Nanobody variants against a GntR family regulator

Our target is a GntR family transcriptional regulator from Alcanivoracaceae, possibly one domain of it: MMTLDDFEIHDISAFPVVRFFPASLPEGYALRWEEEMNALIAQPEPFVVLLGNAEVAQETHQDRKRRTLWLKRNRDALARACKGMVGVQPNAAKRLVMQTQSAALAGLFNVPLRIVASVEEAERLGRVFLSE

Our starting nanobody, numbered sequentially along the chain: EVQLVESGGGVVQPGRSLRLSCAASGFPISKYSMHWVRQAPGKGLEWIGNIFTAGFTKYNPSLKSLVTISRDDSTNTLYLQMNSLRAEDTAIYYCAKLKMRGGFPVINDPSNYWGKGTLVTVSS

This is the structural model for those sequences.
């Protein structure tokens, strides 16, 4: 079982609700992100990921490439372990754009992806995904 | 037996640079997020920045151009380089091993370890 002391990038303090805050991350974060994701998909309990409201100011091209490659390589394992991902975007115009983009991405990862206006709504929806 | 011992503080003239050291014992600093935090007289704690386990750094945006955090894993020592010091940089500077959640330090976590601090006084 993973412990809270083992995670730096993902907040697992409310596991099986996993919180990820892209705006809080340094350049080069994706290597550690990958290690933590490997641990999450290797353990037996299903989880959900909540993506905090984020403008990713520090993600490099190399970070994006590493994250994208990991998602492609681990698509099936992730779909078995992760019951859904919920992004938070309070800005209505940005949220509409993200909702449109998330529909295009849904088939790529076989994981439900929703974009909502608040952390409270995201937490509620994540719990619904876990119950399914 | 965890200990964090800061050194390199003292009185320094405005405009000068100063490097603080934090000697750690009882744990390898490369395996934890390590932080610098300061407290000016009569003020609260101000987070300066951290170095993540992978070696990347993050800084308080208001200080980003003035400071650099580094570490030497072979000597188990954390460093803070400060440039172009001003009177407002007068503070007690703390080295800390802080619990991280989602990329943020949890300041009041019972697993945190703080050094005693080293005083930096910037005065002409």
């Amino acid at each position: 079982m993973m412990t809270l002391d083992d995670f730096e990038i993902h907040d697992i303090s409310a596991f099986p609700v996993v919180r990820f805050f892209p705006a809080s991350l340094p350049e080069g974060y994706a290597l550690r992100w990958e290690e933590e994701m490997n641990a999450l998909i290797a353990q037996p309990e299903p989880f959900v990921v909540l993506l905090g409201n984020a403008e990713v100011a520090q993600e490099t091209h190399q970070d994006r490439k590493r994250r994208t490659l990991w998602l492609k390589r681990n698509r099936d394992a992730l779909a078995r372990a992760c019951k859904g991902m919920v992004g938070v975007q309070p800005n209505a115009a940005k949220r509409l754009v993200m909702q449109t983009q998330s529909a295009a991405l849904a088939g790529l990862f076989n994981v439900p992806l929703r974009i909502v206006a608040s952390v409270e709504e995201a937490e509620r929806l994540g719990r619904v995904f876990l119950s399914e | 037996e965890v200990q964090l011992v800061e050194s390199g503080g003292g009185v320094v003239q405005p405009g000068r640079s100063l490097r603080l050291s934090c000697a750690a014992s009882g744990f390898p600093i490369s395996k934890y997020s390590m932080h610098w935090v300061r407290q000016a007289p009569g003020k609260g704690l101000e987070w300066i920045g951290n170095i993540f386990t992978a070696g990347f750094t993050k800084y308080n945006p208001s200080l980003k151009s003035l400071v650099t955090i580094s570490r030497d894993d072979s000597t188990n020592t954390l460093y803070l380089q400060m440039n172009s010091l001003r009177a407002e940089d007068t503070a007690i500077y703390y080295c800390a091993k802080l619990k991280m959640r989602g990329g943020f330090p949890v300041i009041n976590d019972p697993s945190n370890y703080w050094g005693k601090g080293t005083l930096v006084t910037v005065s002409s």

Every structure and binding outcome here comes from prediction, and none has been measured.

Given F52R+G102H+G103T, our first mutant, we'd expect binding that is greatly diminished from the start. In the starting nanobody, F52 in CDR2 rests against the target's E8, I9 and P26, while in CDR3 the backbones of G102 and G103 hydrogen-bond to the target's S24 and E8. The mutant cannot be placed reliably on the target, and we can't divide the blame among three edits. The start remains the running best.

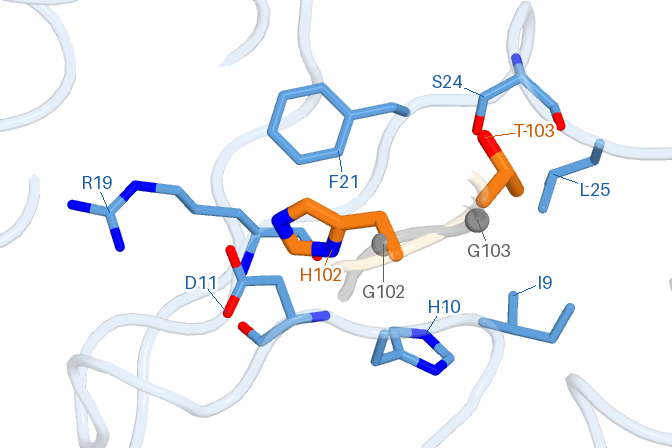
G102H and G103T laid onto the earlier pose near target I9, F21 and S24, with old side chains gray, new ones orange and target residues blue. Only one of the repeated predictions is pictured each time, with dashes for its possible hydrogen bonds; the text counts only contacts that most of the models share.

For the T57A+G102S+F104I variant, we'd expect binding to be weaker than the running best's. Beforehand, the binder's T57 only grazes target P26, while its G102 and F104 both engage target S24. Afterwards there is no dependable complex to inspect. Disturbing two partners of S24 together may be the problem.

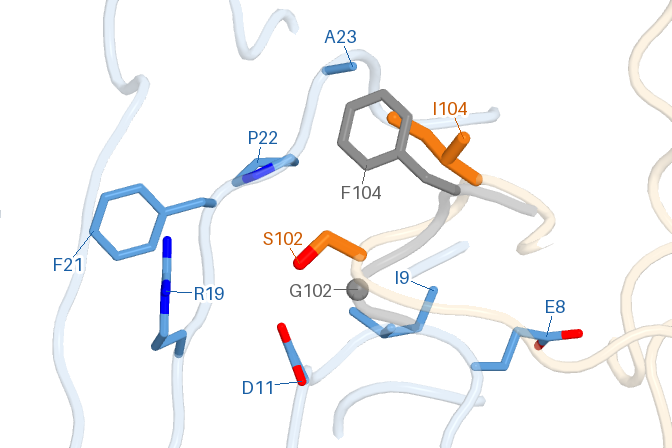
G102S and F104I near target E8, I9, D11 and F21.

With G102V in place, predicted binding falls sharply. This time the glycine changes alone, and its backbone hydrogen bond to target S24 gives way to an uncertain placement of the whole binder. Glycine fits tight spaces and adopts backbone angles that branched valine resists, so the loop probably needs its small size, its flexibility or both.

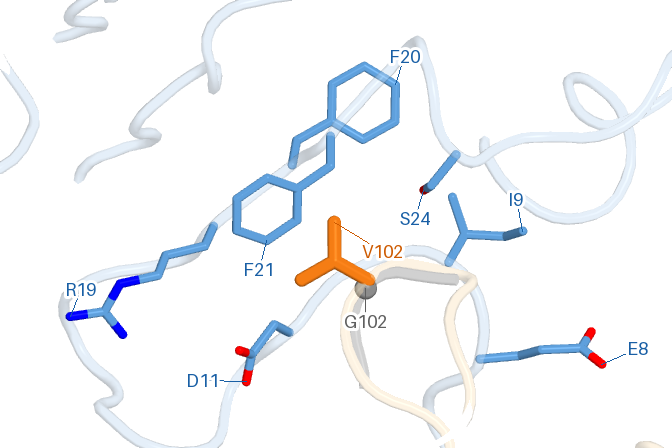
G102V laid onto the earlier pose near target I9, D11, F21 and S24.

Now consider T53S+F56A: predicted binding improves. In CDR2, serine keeps the hydrogen bonds that T53 makes to target E8 and adds one to target R32, on a helix. Alanine at 56 retains contact with target P26, whereas the phenylalanine covers P26, E27 and G28. The binder's S33, in CDR1, also gains a backbone hydrogen bond to target E8. Trimming these side chains may let the loops settle more snugly, though neither edit can take the credit alone. We carry both forward in the new running best.

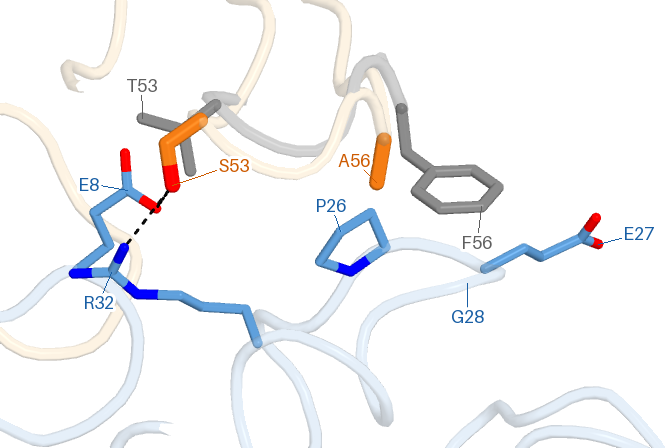
T53S and F56A with target E8, P26, E27, G28 and R32.

Given F52I, the model would expect binding that is diminished. Isoleucine still touches target E8 and picks up R32, but gives up the phenylalanine's contacts with target I9 and P26. Both side chains are hydrophobic, so shape is the likely difference: a broad, flat ring can span a patch that a shorter, branched group cannot.

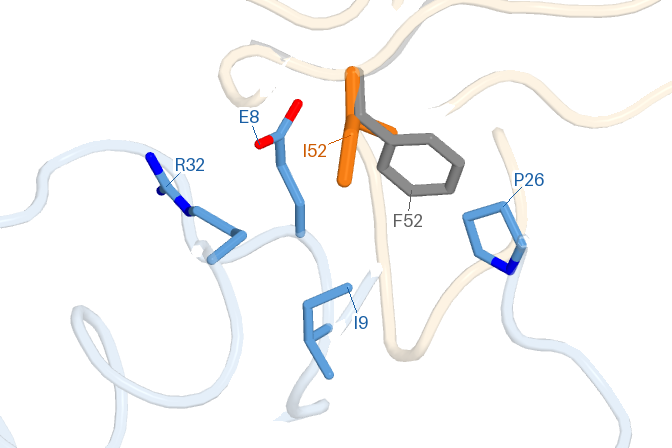
F52I with target E8, I9, P26 and R32.

For the A56Y+F104E mutant, we'd expect weaker binding than the running best's. Tyrosine extends the alanine's contact with target P26 to E27 and G28, but the binder's F52 loses its hold on target I9. The glutamate at 104 only brushes target S24, where phenylalanine sits firmly. A ring at 56 may buy its extra contact at the expense of the neighbouring fit.

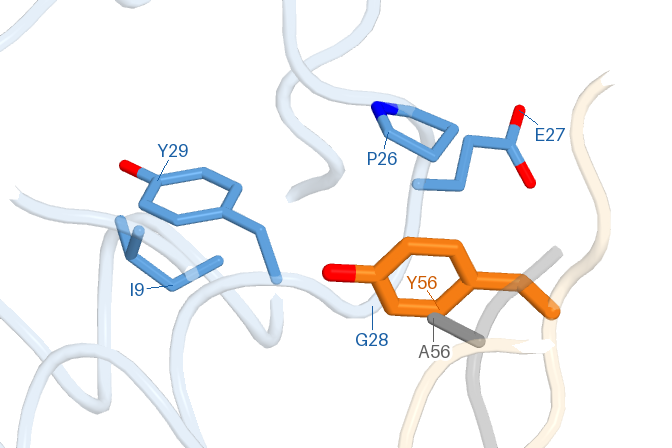
A56Y with target I9, P26, E27, G28 and Y29.

With A54E+T57M+F104Y in place, modelled binding falls. The binder's A54 lightly touches L31 and R32 on the target helix. Glutamate there leans on R32, but also brings its negative charge close to target E35. The other edits change little that we can see: residue 57 still grazes target P26, and residue 104 still lies against target S24. Repulsion or added bulk at 54 could contribute, but this mutant isolates neither.

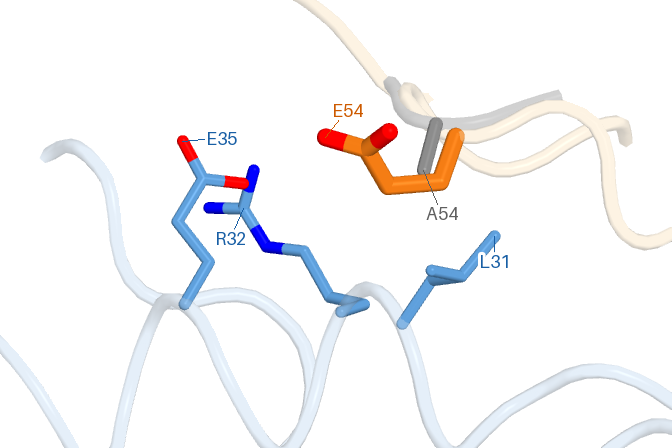
A54E with target L31, R32 and E35.

We turn to A54K+G102Y, and predicted binding worsens greatly. In the running best, A54 sits beside the target helix, and G102 is lightly ringed by target E8, I9, H10, D11, F21 and S24. The mutant has no trustworthy placement, but it is hard to imagine tyrosine fitting in those surroundings. That agrees with the valine result, although the lysine may add a cost of its own.

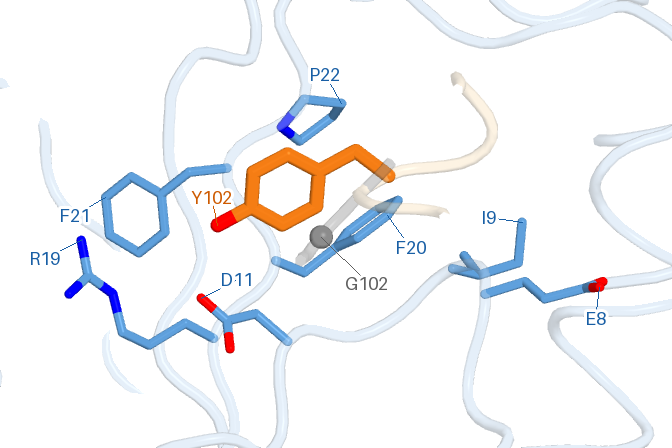
G102Y with target E8, I9, D11 and F21.

Given A54Q alone, we'd expect binding that is much diminished. Alanine's light contact with target L31 and R32 is replaced by nothing we can reliably describe. Glutamine is neutral, so charge repulsion cannot be the general explanation at this position. Every longer side chain we've seen here belongs to a poorer mutant, which suggests limited room beside the helix.

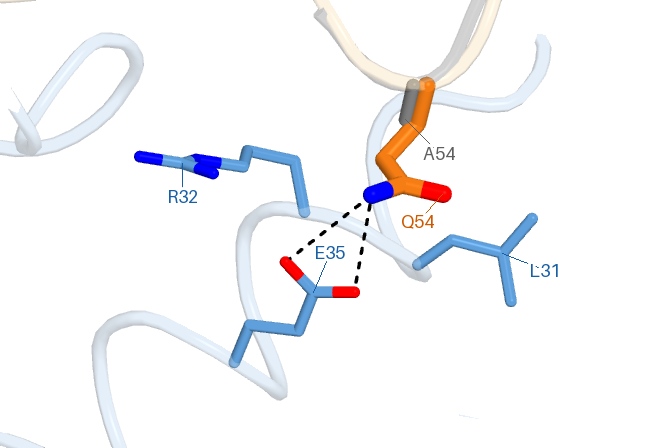
A54Q with target L31, R32 and E35.

For A56Y by itself, we'd expect binding to be far weaker than the running best's. Alanine rests on target P26, whereas the tyrosine mutant finds no convincing position on the target. This supports a preference for a small residue at 56. Notice that the same tyrosine fares less badly alongside F104E, a hint that the glutamate is not what hurts that pair.

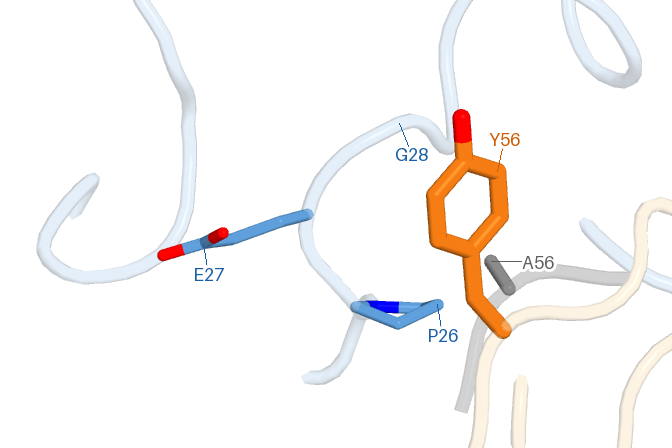
A56Y with target P26, E27 and G28.

With S33D+F52M+F104D in place, predicted binding drops steeply. The binder's S33 touches target E8 and hydrogen-bonds to it, so aspartate there would put one acid beside another. We also remove the ring at 52 from target E8, I9 and P26, and the ring at 104 from target S24. The new complex is too uncertain to tell us which matters most.

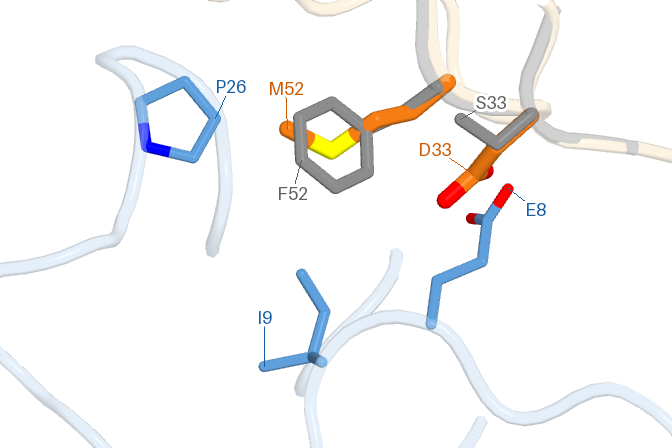
F52M and S33D laid onto the earlier pose near target E8, I9 and P26.

Next comes F52R+G103N, for which computed binding worsens greatly. The binder's G103 pairs backbone to backbone with target E8, a close approach that may leave no room for a side chain. Arginine at 52 would put a charge where phenylalanine meets the nonpolar I9 and P26 of the target. Both explanations are inferences from the old contacts, since the new ones can't be established.

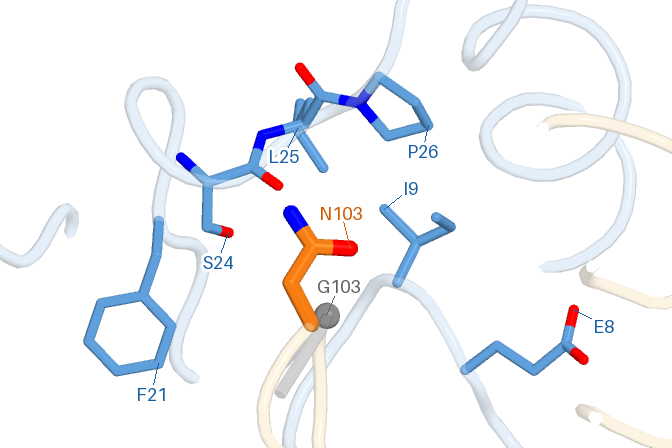
G103N laid onto the earlier pose near target E8, I9, F21 and S24.

Given Y32N+F104G, the model would expect binding that is severely diminished. The binder's Y32 only skims target D6 and E8, and F104 lies against target S24. With both rings gone, no reliable arrangement emerges. Those modest contacts don't readily explain so large a loss, though another glycine might leave CDR3 too floppy.

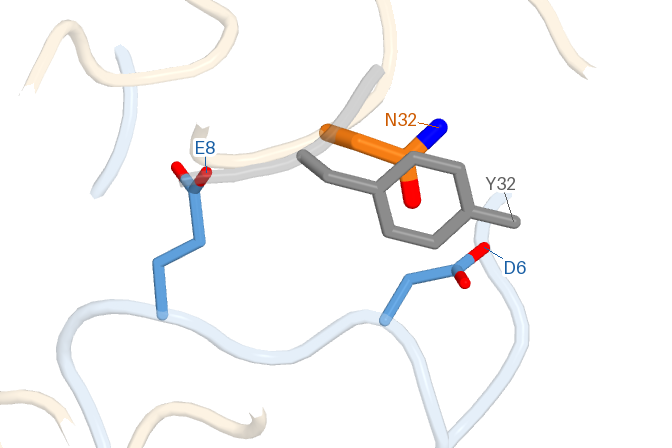
Y32N with target D6 and E8.

For the F52L+R101L+F104L variant, we'd expect binding far below the running best's. Leucines replace the rings that meet the target around P26 and S24, along with the arginine that lies against target D11 and S13. We have no credible view of the new contacts. Leucine offers neither a flat aromatic face nor a positive charge to complement D11, so several losses may be adding up.

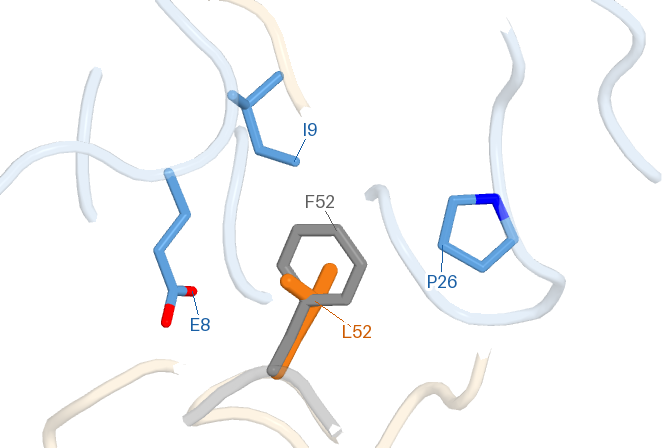
F52L with target E8, I9 and P26.

With F52H+F104N in place, modelled binding falls a long way. Histidine keeps a ring at 52, but a smaller and more polar one, probably less suited to target I9 and P26. Asparagine meanwhile replaces the phenylalanine against target S24. The binder's position is again unresolved, and we can't separate the two effects.

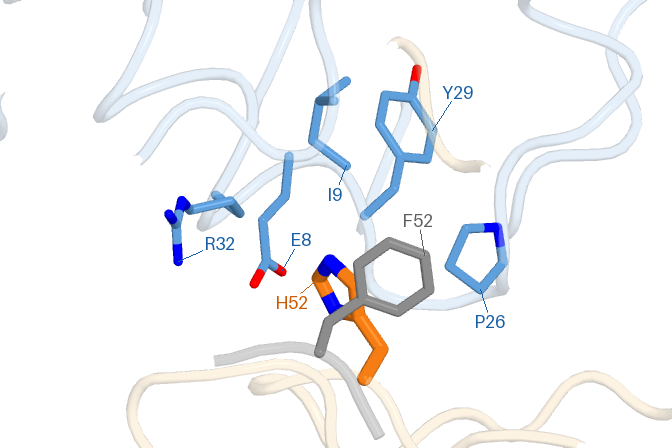
F52H with target E8, I9, P26, Y29 and R32.

Now take T57K: predicted binding improves. Threonine only grazes target P26, and lysine does the same. The visible gain is nearby, where the binder's A54 now settles against target L31. A small shift of CDR2 is possible, but the lysine's own contacts don't explain the result. T57K joins the running best.

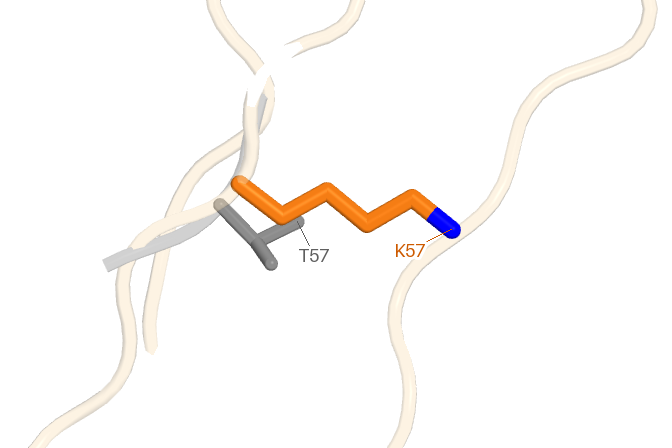
T57K, with no target residue close enough to be drawn.

Given S53G+K58N, we'd expect binding that is greatly diminished. The binder's S53 hydrogen-bonds to target E8 and R32, and its K58 reaches the backbone of target S24. Glycine removes the hydroxyl, and asparagine has much less reach than lysine. The mutant can't be positioned with any assurance, plausibly because two polar anchors are weakened at once.

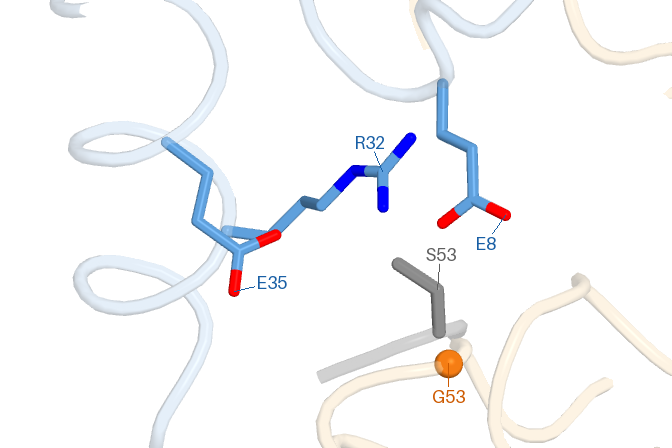
S53G with target E8, R32 and E35.

For the Y32H+K99R+F104E mutant, we'd expect binding to be stronger than the running best's. Going in, the binder's K99 hydrogen-bonds to the backbone of target D5. Arginine instead forms a salt bridge with D5 and rests against target L4. Glutamate at 104 keeps the phenylalanine's contact with target S24 and adds a hydrogen bond to it, something the ring cannot offer. Histidine at 32 brushes target E8 and loses the tyrosine's faint contact with target D6. The new polar interactions are plausible reasons for the gain, though no edit is isolated, and we keep all three.

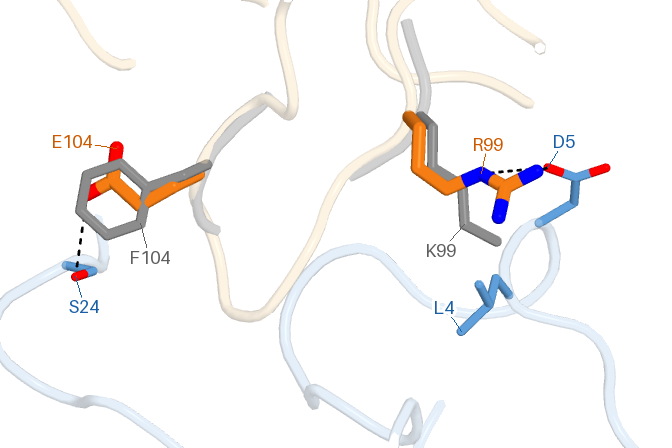
K99R and F104E with target L4, D5 and S24.

That makes Y32H+T53S+F56A+T57K+K99R+F104E our best design overall, with a confidently modelled interface and predicted binding far better than the start's.

Here is its sequence: EVQLVESGGGVVQPGRSLRLSCAASGFPISKHSMHWVRQAPGKGLEWIGNIFSAGAKKYNPSLKSLVTISRDDSTNTLYLQMNSLRAEDTAIYYCAKLRMRGGEPVINDPSNYWGKGTLVTVSS

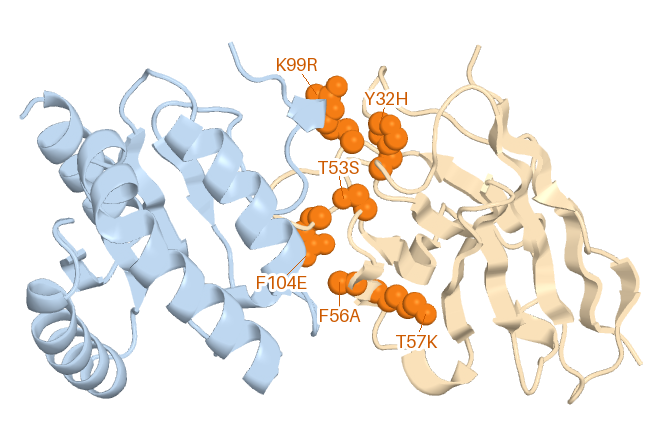
The whole final complex, with the target pale blue, the binder pale orange and the side chains that differ from the start as orange spheres.

So what does this target want from a binder? The predictions favor an interface built around the target's E8, which is hydrogen-bonded by the binder's S33, S53 and G103 and flanked by its F52 and M100. They favor phenylalanine at binder position 52, spanning target E8, I9 and P26, with small residues nearby: serine at 53 to link target E8 and R32, alanine at 54 against the helix, and alanine at 56 over target P26 and G28. In CDR3 they favor glycine at 102, and probably at 103, which we only change alongside other edits.

Around that core, the favored side chains are polar or charged: K58 and E104 for the target's S24, R99 for its L4 and D5, and R101 for its D11 and S13. The evidence for these comes from combined edits. Lysine at binder position 57 is favored on its own, without a clear contact to explain why.

The things to avoid, on these predictions, are side chains on the two CDR3 glycines, long residues at 54, aromatic rings at 56, replacements for F52 and, more tentatively, acids next to the target's E8 or E35. As position 56 shows us, a side chain can touch more of the target and still give weaker predicted binding.